# Side chains at the interface of a minibinder and 8-oxo-dGTP diphosphatase

The target is an 8-oxo-dGTP diphosphatase from Micrococcaceae, and the binder is a helical protein of 65 residues.

Target sequence: MTELTSTSTPAAEAGARPRGPRPVMGAAVLDRLDRPTRLLVGRRSSPEGLAGLWEFPGGKVEPGEDPRSALRREVREELGVDVRLDREVTAAHPEGWLLGNGARMRVFTAVIERGEARPLQDHDLLEWRALDRDRLQELEWIPADRPIVDALVEMLRD

Starting binder: MKKKLKELTREEQIEVLIEFIIRQVKENPEAIASPQALKYFVAAAILALKAAIEEGETVEDFLNR

A model of the two together, with the target as the first chain:
């Protein structure tokens, strides 16, 4: 999930500033943690403006929810699998990668521990793709995800 | 009182997008760290505006993200 609608709920009874968009979590699901060779990518089916674009699975952290728990929940909802999270694909900003709607997304590598990935929600296609920068960038990514793809590939070379 | 993005002309929506980008870049200087970073951010912001229009969001709420 990479954009969209925050609720406009000022918690500002005492004149505090309006809150920005909720934090977002994304998963870079790999075939294996040790010397991975493939990344699982998802093509969005909704909303209309994003349909056909590729992204890291994930979504917003709910109020009171632990971010890593939110990511596991979102991956289960969207792909039907349980994952183990590993390394963060680190952005320059401590809160994560800037998205087009002003929210920030933190991305973690992951591997499937249970289940077989299927496009259960918001996606109509899942594919395992080789971890090759040029090949990955041939996909039509949601644009905010493109720098994350580069960072992922670079991180995994090290 | 708050005008919705979808009530604007196309030219006015573009002006809102530009203002949004300016505000975001001021808060997030990595968006212009390179020509590539700017290209990605602008493309993503265009999609965010499109989604906001479809959802009936107001100009003020979009700009104050």
């Amino acid at each position: 999930m990479t954009e969209l609608t925050s609720t406009s709920t000022p918690a500002a009874e005492a004149g505090a500033r309006p809150r920005g968009p909720r934090p977002v979590m994304g998963a870079a699901v790999l075939d294996r943690l040790d010397r991975p060779t493939r990344l699982l990518v998802g093509r969005r089916s909704s909303p209309e403006g994003l349909a056909g674009l590729w992204e890291f699975p994930g979504g917003k952290v709910e109020p009171g929810e632990d971010p890593r728990s939110a990511l596991r929940r979102e991956v289960r909802e969207e792909l039907g699998v349980d994952v183990r999270l590993d390394r963060e694909v680190t952005a320059a900003h401590p809160e994560g990668w800037l998205l087009g709607n002003g929210a920030r997304m933190r991305v973690f590598t992951a591997v499937i521990e249970r289940g077989e990935a299927r496009p259960l929600q918001d996606h109509d296609l899942l594919e395992w793709r080789a971890l090759d920068r040029d090949r990955l960038q041939e996909l039509e990514w949601i644009p905010a995800d493109r720098p994350i793809v580069d960072a992922l590939v670079e991180m995994l070379r090290d | 009182m708050k005008k919705k993005l979808k009530e604007l002309t196309r030219e006015e929506q573009i002006e809102v997008l530009i203002e949004f980008i300016i505000r975001q870049v001021k808060e997030n200087p990595e968006a212009i760290a390179s020509p590539q970073a700017l290209k990605y951010f602008v493309a993503a912001a265009i999609l965010a505006l499109k989604a906001a229009i479809e959802e009936g969001e107001t100009v003020e709420d979009f700009l104050n993200r």

The site on the target brings together the strands and loop from Leu98 to Arg104 and the helical segments around Leu50 and Pro143. The binder meets it mainly with its third helix.

Every structure and binding effect described here is a computed prediction rather than a measurement. Each mutant carries replacements in the binder and is compared with the parent sequence, meaning the best design so far.

## Ala44→Val/Glu55→Thr

Problem: Sort Ala44→Val/Glu55→Thr into one of three bins: stronger binder, weaker binder, or no change.

Solution: A far weaker binder, by prediction. The pose changes: Ala44 rests on the target's Ala144, whereas Val44 meets its Glu3, Leu4, Gly100 and Asn101. Position 55 goes from no lasting contact to grazing target Pro18. Branched valine may fit poorly, but neither replacement is tested alone.

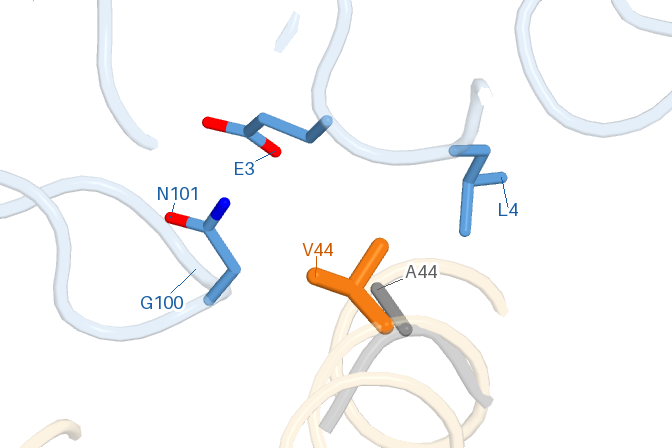
Ala44→Val near target Glu3, Leu4, Gly100 and Asn101, with the old binder overlaid on the new pose, the old side chain gray, the new orange and target residues blue. Dashes in these pictures mark polar contacts in a single prediction; the text goes by what most predictions agree on, which may be fewer bonds.

## Phe20→His

Problem: With Phe20→His, does the binder become less sticky toward the target?

Solution: No, it is predicted to become stickier. Both rings reach from the first helix to target Asn101, but histidine also hydrogen-bonds to the backbone of target Gly100. A ring with polar nitrogens probably suits this loop's exposed backbone. His20 joins the parent sequence.

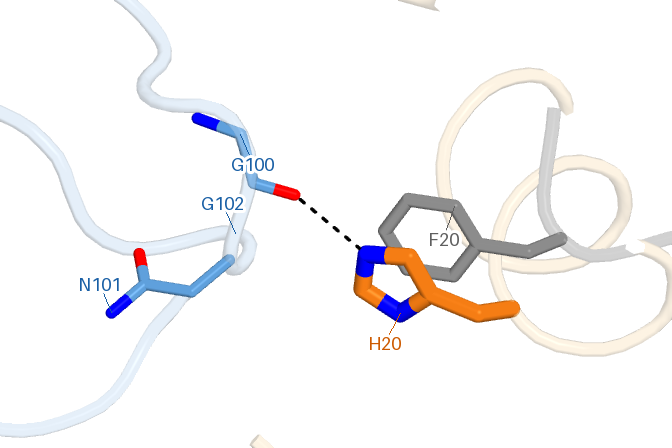
Phe20→His beside target Gly100, Asn101 and Gly102.

## Glu30→Trp

Problem: If the parent sequence acquires Glu30→Trp, which way does binding move?

Solution: Sharply downward, the prediction says. Glu30, in the second helix, forms a salt bridge with target Arg104, which uncharged tryptophan cannot supply. The mutant has no reliable placement on the target, so lost charge and added bulk both remain suspects.

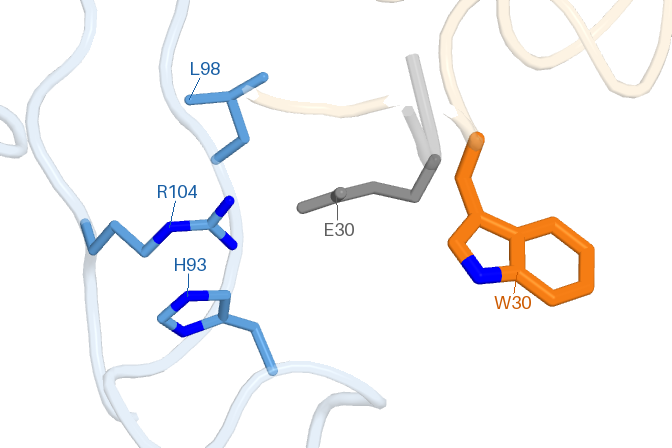
Glu30→Trp overlaid on the earlier pose, near target His93, Leu98 and Arg104.

## Phe41→Val

Problem: What is the predicted effect of Phe41→Val on binding?

Solution: Strongly negative. Phe41, in the third helix, lies against target Leu98 and Gly100, and with valine the modelled pose becomes uncertain. Valine is presumably too short to cover that surface.

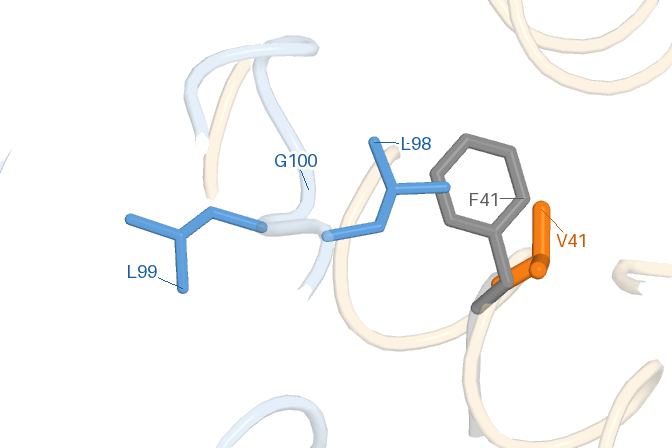
Phe41→Val overlaid on the earlier pose, near target Leu98, Leu99 and Gly100.

## Ala45→Leu/Asn64→Gln

Problem: How should Ala45→Leu/Asn64→Gln rank against the parent sequence?

Solution: Far below it in predicted binding, and without a trustworthy pose. Ala45 just brushes target Gly100, while Asn64, in the fourth helix, has no regular partner. Leucine may crowd the target's loop, though the pair cannot be disentangled.

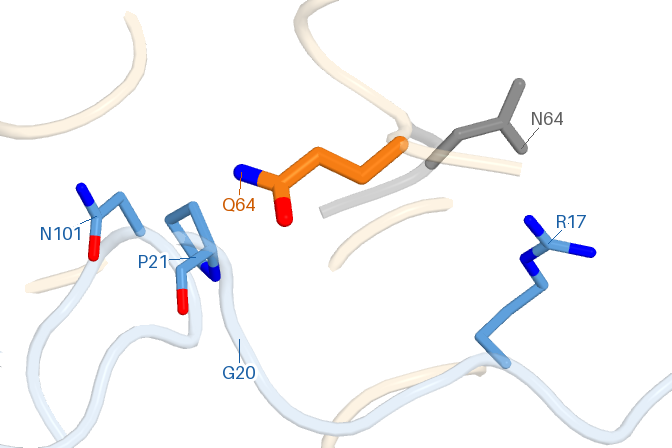
Asn64→Gln overlaid on the earlier pose, near target Arg17, Gly20, Pro21 and Asn101.

## Ala44→Tyr

Problem: Where does Ala44→Tyr belong: stronger binder, weaker binder, or no change?

Solution: A much weaker binder, as modelled. Tyrosine keeps alanine's contact with target Ala144 and adds Leu99, Gly100, Ile142 and Pro143, yet the binder's Ala48 loses target Gly100. The large ring may wedge the helix away, so touching more need not mean fitting better.

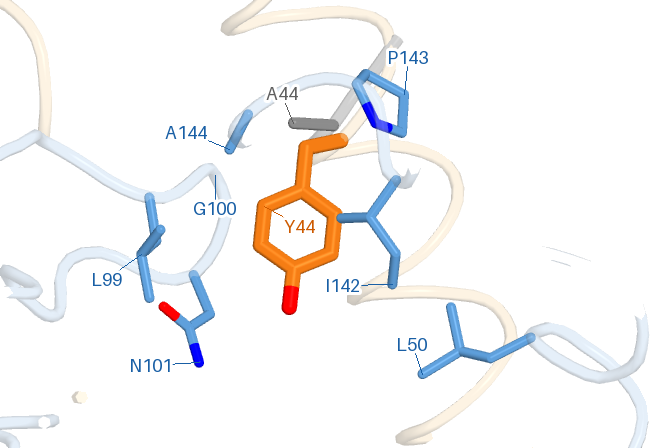
Ala44→Tyr among target Leu99, Gly100, Ile142, Pro143 and Ala144.

## Ala43→Met

Problem: Does Ala43→Met make the binder less sticky?

Solution: No, it is predicted to be about equally sticky. Either side chain leans from the third helix onto target Pro143, so methionine's length finds no new partner. The binder's Arg65 loses contact with target Pro21, and the parent sequence keeps Ala43.

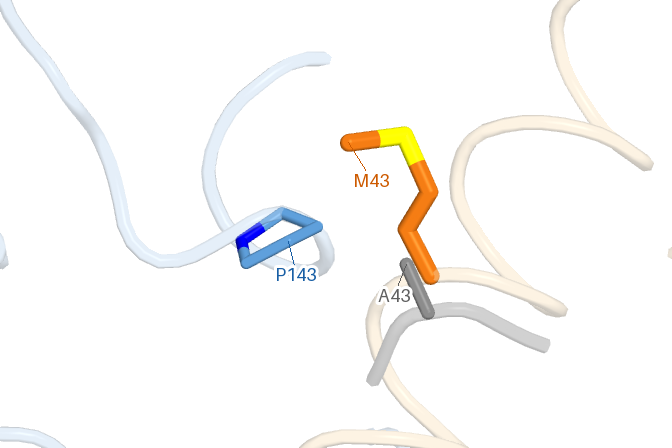
Ala43→Met beside target Pro143.

## Glu30→Gln

Problem: Suppose the parent sequence takes on Glu30→Gln. Where does binding go?

Solution: Steeply downward, by computation. Glutamine has nearly glutamate's shape but no charge, and the salt bridge to target Arg104 gives way to no persistent contact. Together with the tryptophan mutant, this points to negative charge as what position 30 contributes.

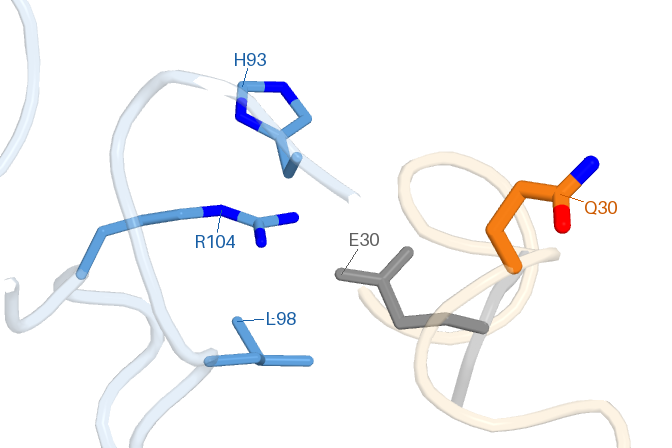
Glu30→Gln near target His93, Leu98 and Arg104.

## Leu47→Ile

Problem: What is the expected effect of Leu47→Ile on binding?

Solution: Neutral. Both isomers sit in the third helix against target Leu50 and Pro143, and isoleucine also reaches target Leu53. This greasy patch seems to accept either branching pattern. Leu47 stays.

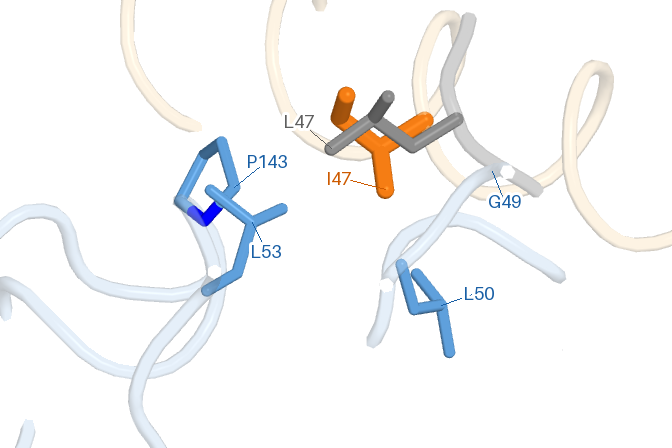
Leu47→Ile beside target Gly49, Leu50, Leu53 and Pro143.

## Glu27→Gln/Ala45→His

Problem: Where does Glu27→Gln/Ala45→His stand relative to the parent sequence?

Solution: Far below it in computed binding, with no dependable pose. Glu27, in the first helix, has no stable target contact to lose. Suspicion again falls on enlarging Ala45 beside target Gly100, but the accompanying replacement leaves that unproven.

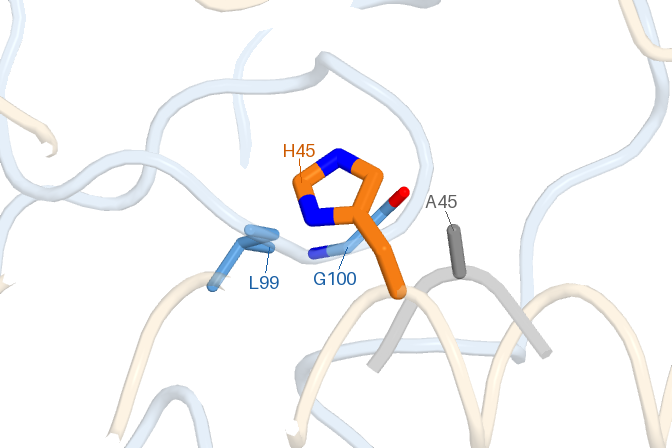
Ala45→His near target Leu99 and Gly100.

## Ala43→Leu

Problem: Does Ala43→Leu give a stronger binder, a weaker binder, or no change?

Solution: Essentially no change is predicted. Like alanine and methionine, leucine touches only target Pro143. Position 43 appears to have spare room that is not worth filling, so alanine remains.

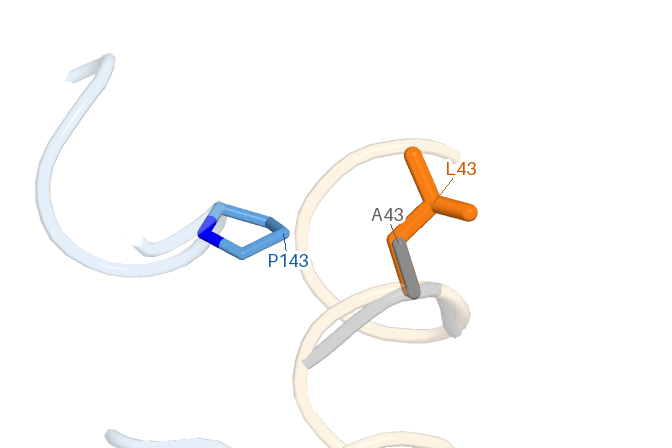
Ala43→Leu beside target Pro143.

## Ala44→Tyr/Arg65→Trp

Problem: With Ala44→Tyr/Arg65→Trp, is the binder less sticky?

Solution: Yes, it is predicted to be far less sticky. At the binder's tail, tryptophan retains arginine's contacts with target Pro21 and Asn101 and adds Lys60 and Ala103. Tyr44 spreads as before, and the binder's Ala48 loses target Gly100 and Asn101. Tyrosine alone causes a large drop, and tryptophan does not rescue it.

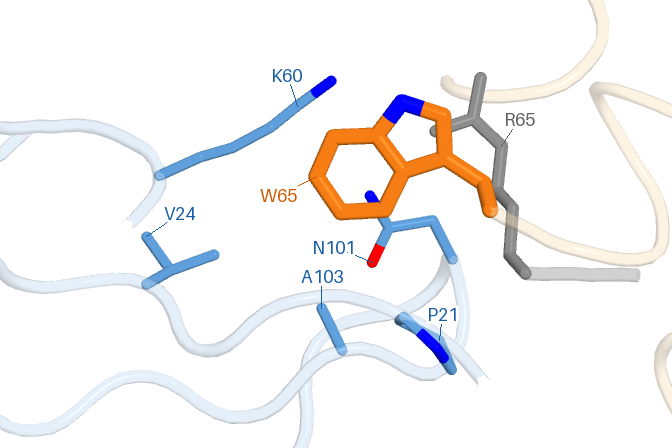
Arg65→Trp near target Pro21, Lys60, Asn101 and Ala103, with the old binder overlaid on the new pose.

## Ala44→Arg

Problem: Imagine Ala44→Arg in the parent sequence. Which way does binding move?

Solution: Far downward, according to the prediction. Alanine nestles against target Ala144, but the arginine mutant finds no convincing pose. As with tyrosine, size is a plausible cause, and positive charge may add to it.

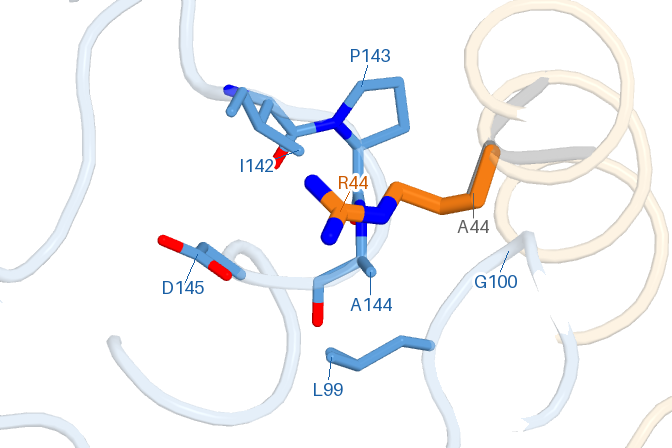
Ala44→Arg overlaid on the earlier pose, near target Gly100, Pro143, Ala144 and Asp145.

## Ala44→Asp/Arg65→Asn

Problem: What is the predicted effect of Ala44→Asp/Arg65→Asn on binding?

Solution: Positive. Where alanine simply touches target Ala144, Asp44 hydrogen-bonds to the backbone of target Gly100 and Ala144 and rests against Pro143. A short carboxylate plausibly suits the free backbone NH groups of a loop and a helix's first turn. Asn65 keeps arginine's contact with target Pro21 and hydrogen-bonds to the backbone of target Asn101.

The pose shifts, bringing the binder's Phe41 onto target Leu99 and its Ala45, in place of its Ala48, onto target Gly100. Neither replacement can take sole credit, and both enter the parent sequence.

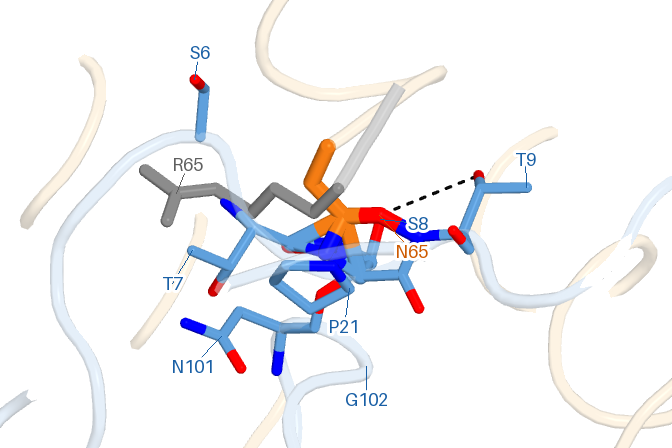
Arg65→Asn near target Pro21, Asn101 and Gly102.

## Ala51→Val

Problem: How should Ala51→Val rank against the parent sequence?

Solution: Above it in predicted binding. Ala51, in the third helix, scarcely reaches target Pro47, whereas valine settles against both Pro47 and Leu50 of the target. Its extra methyl groups probably fill a small hydrophobic gap. Val51 is carried forward.

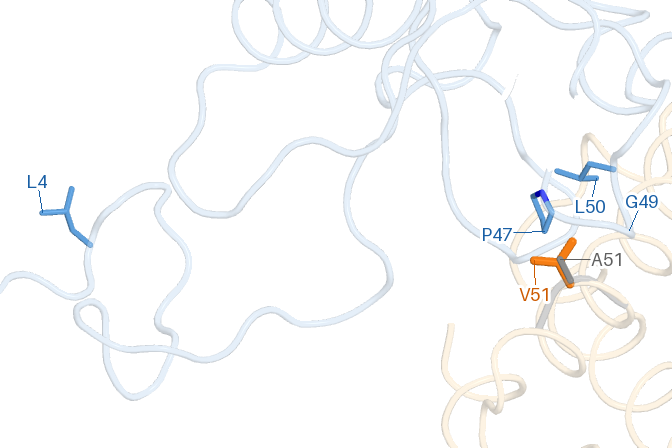
Ala51→Val beside target Pro47, Gly49 and Leu50.

## Phe41→Leu/Ala43→Leu

Problem: Which bin takes Phe41→Leu/Ala43→Leu: stronger, weaker, or unchanged?

Solution: Weaker, as computed. Phe41 covers target Leu98, Leu99 and Gly100, which Leu41 only skims. Leu43 still meets target Pro143 and is neutral alone in an earlier parent sequence, so the missing ring is the likelier cause.

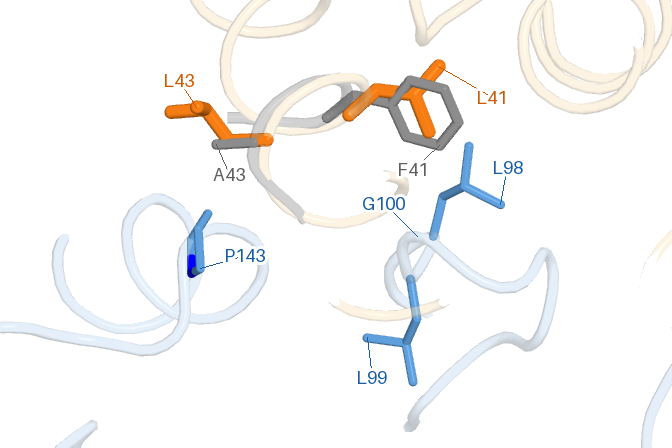
Phe41→Leu/Ala43→Leu with target Leu98, Leu99, Gly100 and Pro143.

## Phe41→Tyr

Problem: Does Phe41→Tyr leave the binder less sticky?

Solution: No, its predicted stickiness is about equal. Tyrosine preserves the ring's contacts with target Leu98, Leu99 and Gly100 and adds a hydrogen bond to that glycine's backbone. The bond may only repay the cost of stripping water from the hydroxyl. Phe41 stays.

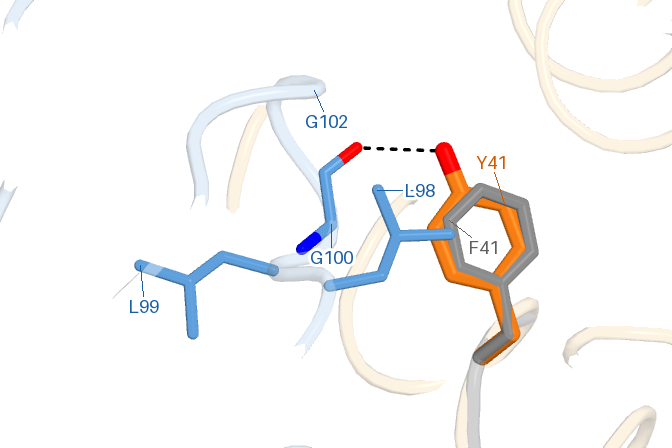
Phe41→Tyr beside target Leu98, Leu99, Gly100 and Gly102.

## Phe41→Met/Asp44→Tyr

Problem: If the parent sequence acquires Phe41→Met/Asp44→Tyr, where does binding head?

Solution: A long way downward, by prediction. Methionine holds none of phenylalanine's contacts steadily, and Tyr44 reaches target Leu99 and Ile142 but gives up aspartate's backbone hydrogen bonds. The binder's Ala45 and Ala48 also leave the target's loop. Both replacements may contribute.

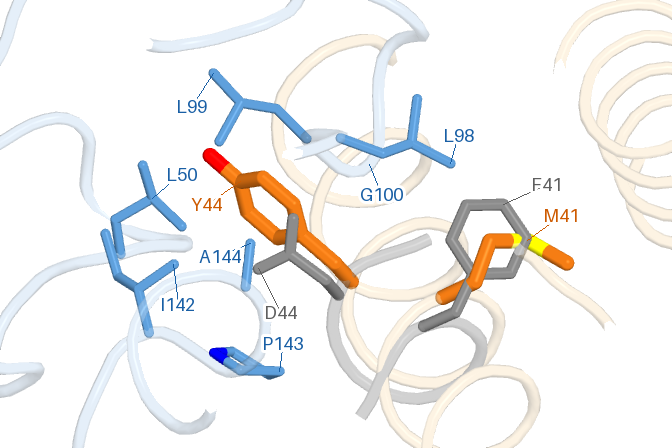
Phe41→Met/Asp44→Tyr among target Leu98, Leu99, Gly100, Ile142, Pro143 and Ala144.

## Phe41→Asn/Ala45→Ile

Problem: What is the computed effect of Phe41→Asn/Ala45→Ile on binding?

Solution: Negative. Asn41 merely grazes target Leu98, while Ile45 keeps alanine's contact with target Gly100. The binder's Gln24 gains hydrogen bonds to the backbone of target Leu99 and Gly100, but its Leu47 loses target Pro143. The absent ring is a reasonable explanation, though it is not isolated here.

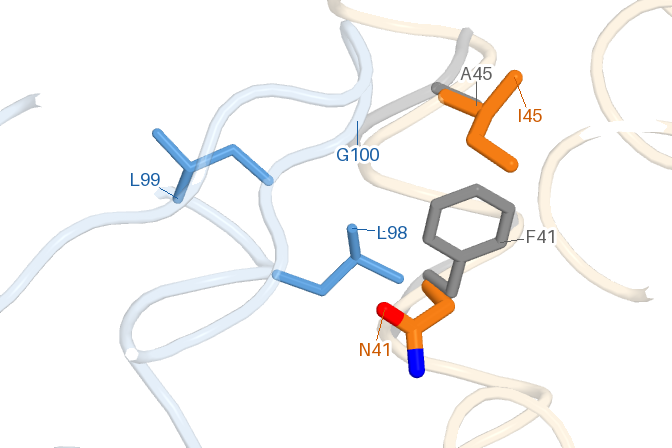
Phe41→Asn/Ala45→Ile near target Leu98, Leu99 and Gly100.

## What this target wants from a binder

The best design in the series carries Phe20→His/Ala44→Asp/Ala51→Val/Arg65→Asn. It is predicted to bind far better than the start, and its interface is modelled with confidence.

Final binder: MKKKLKELTREEQIEVLIEHIIRQVKENPEAIASPQALKYFVADAILALKVAIEEGETVEDFLNN

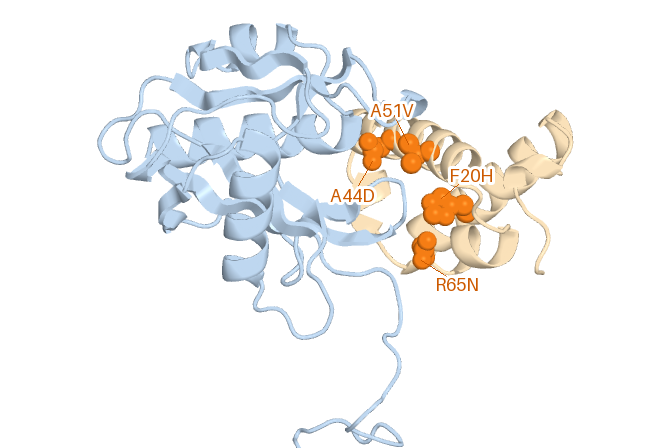
The final complex, with the target pale blue, the binder pale orange and side chains that differ from the start as orange spheres.

The predictions favor an interface carried by the binder's third helix. It wants an aromatic ring, phenylalanine or tyrosine, at position 41 over target Leu98 to Gly100, leucine or isoleucine at 47 against target Leu50 and Pro143, and valine at 51 beside target Pro47. Binder position 43 accepts alanine, methionine or leucine alike.

Around that packing, the predictions favor polar partners: a negative charge at binder position 30 for target Arg104, and histidine at 20 for the backbone of target Gly100. Aspartate at 44 and asparagine at 65, assessed only together, also engage the target's backbone.

They disfavor removing the charge at 30 or the ring at 41, and placing tyrosine, arginine or possibly valine at 44. Alanine is the cautious choice at 45, where larger residues appear only in double mutants with weaker predicted binding.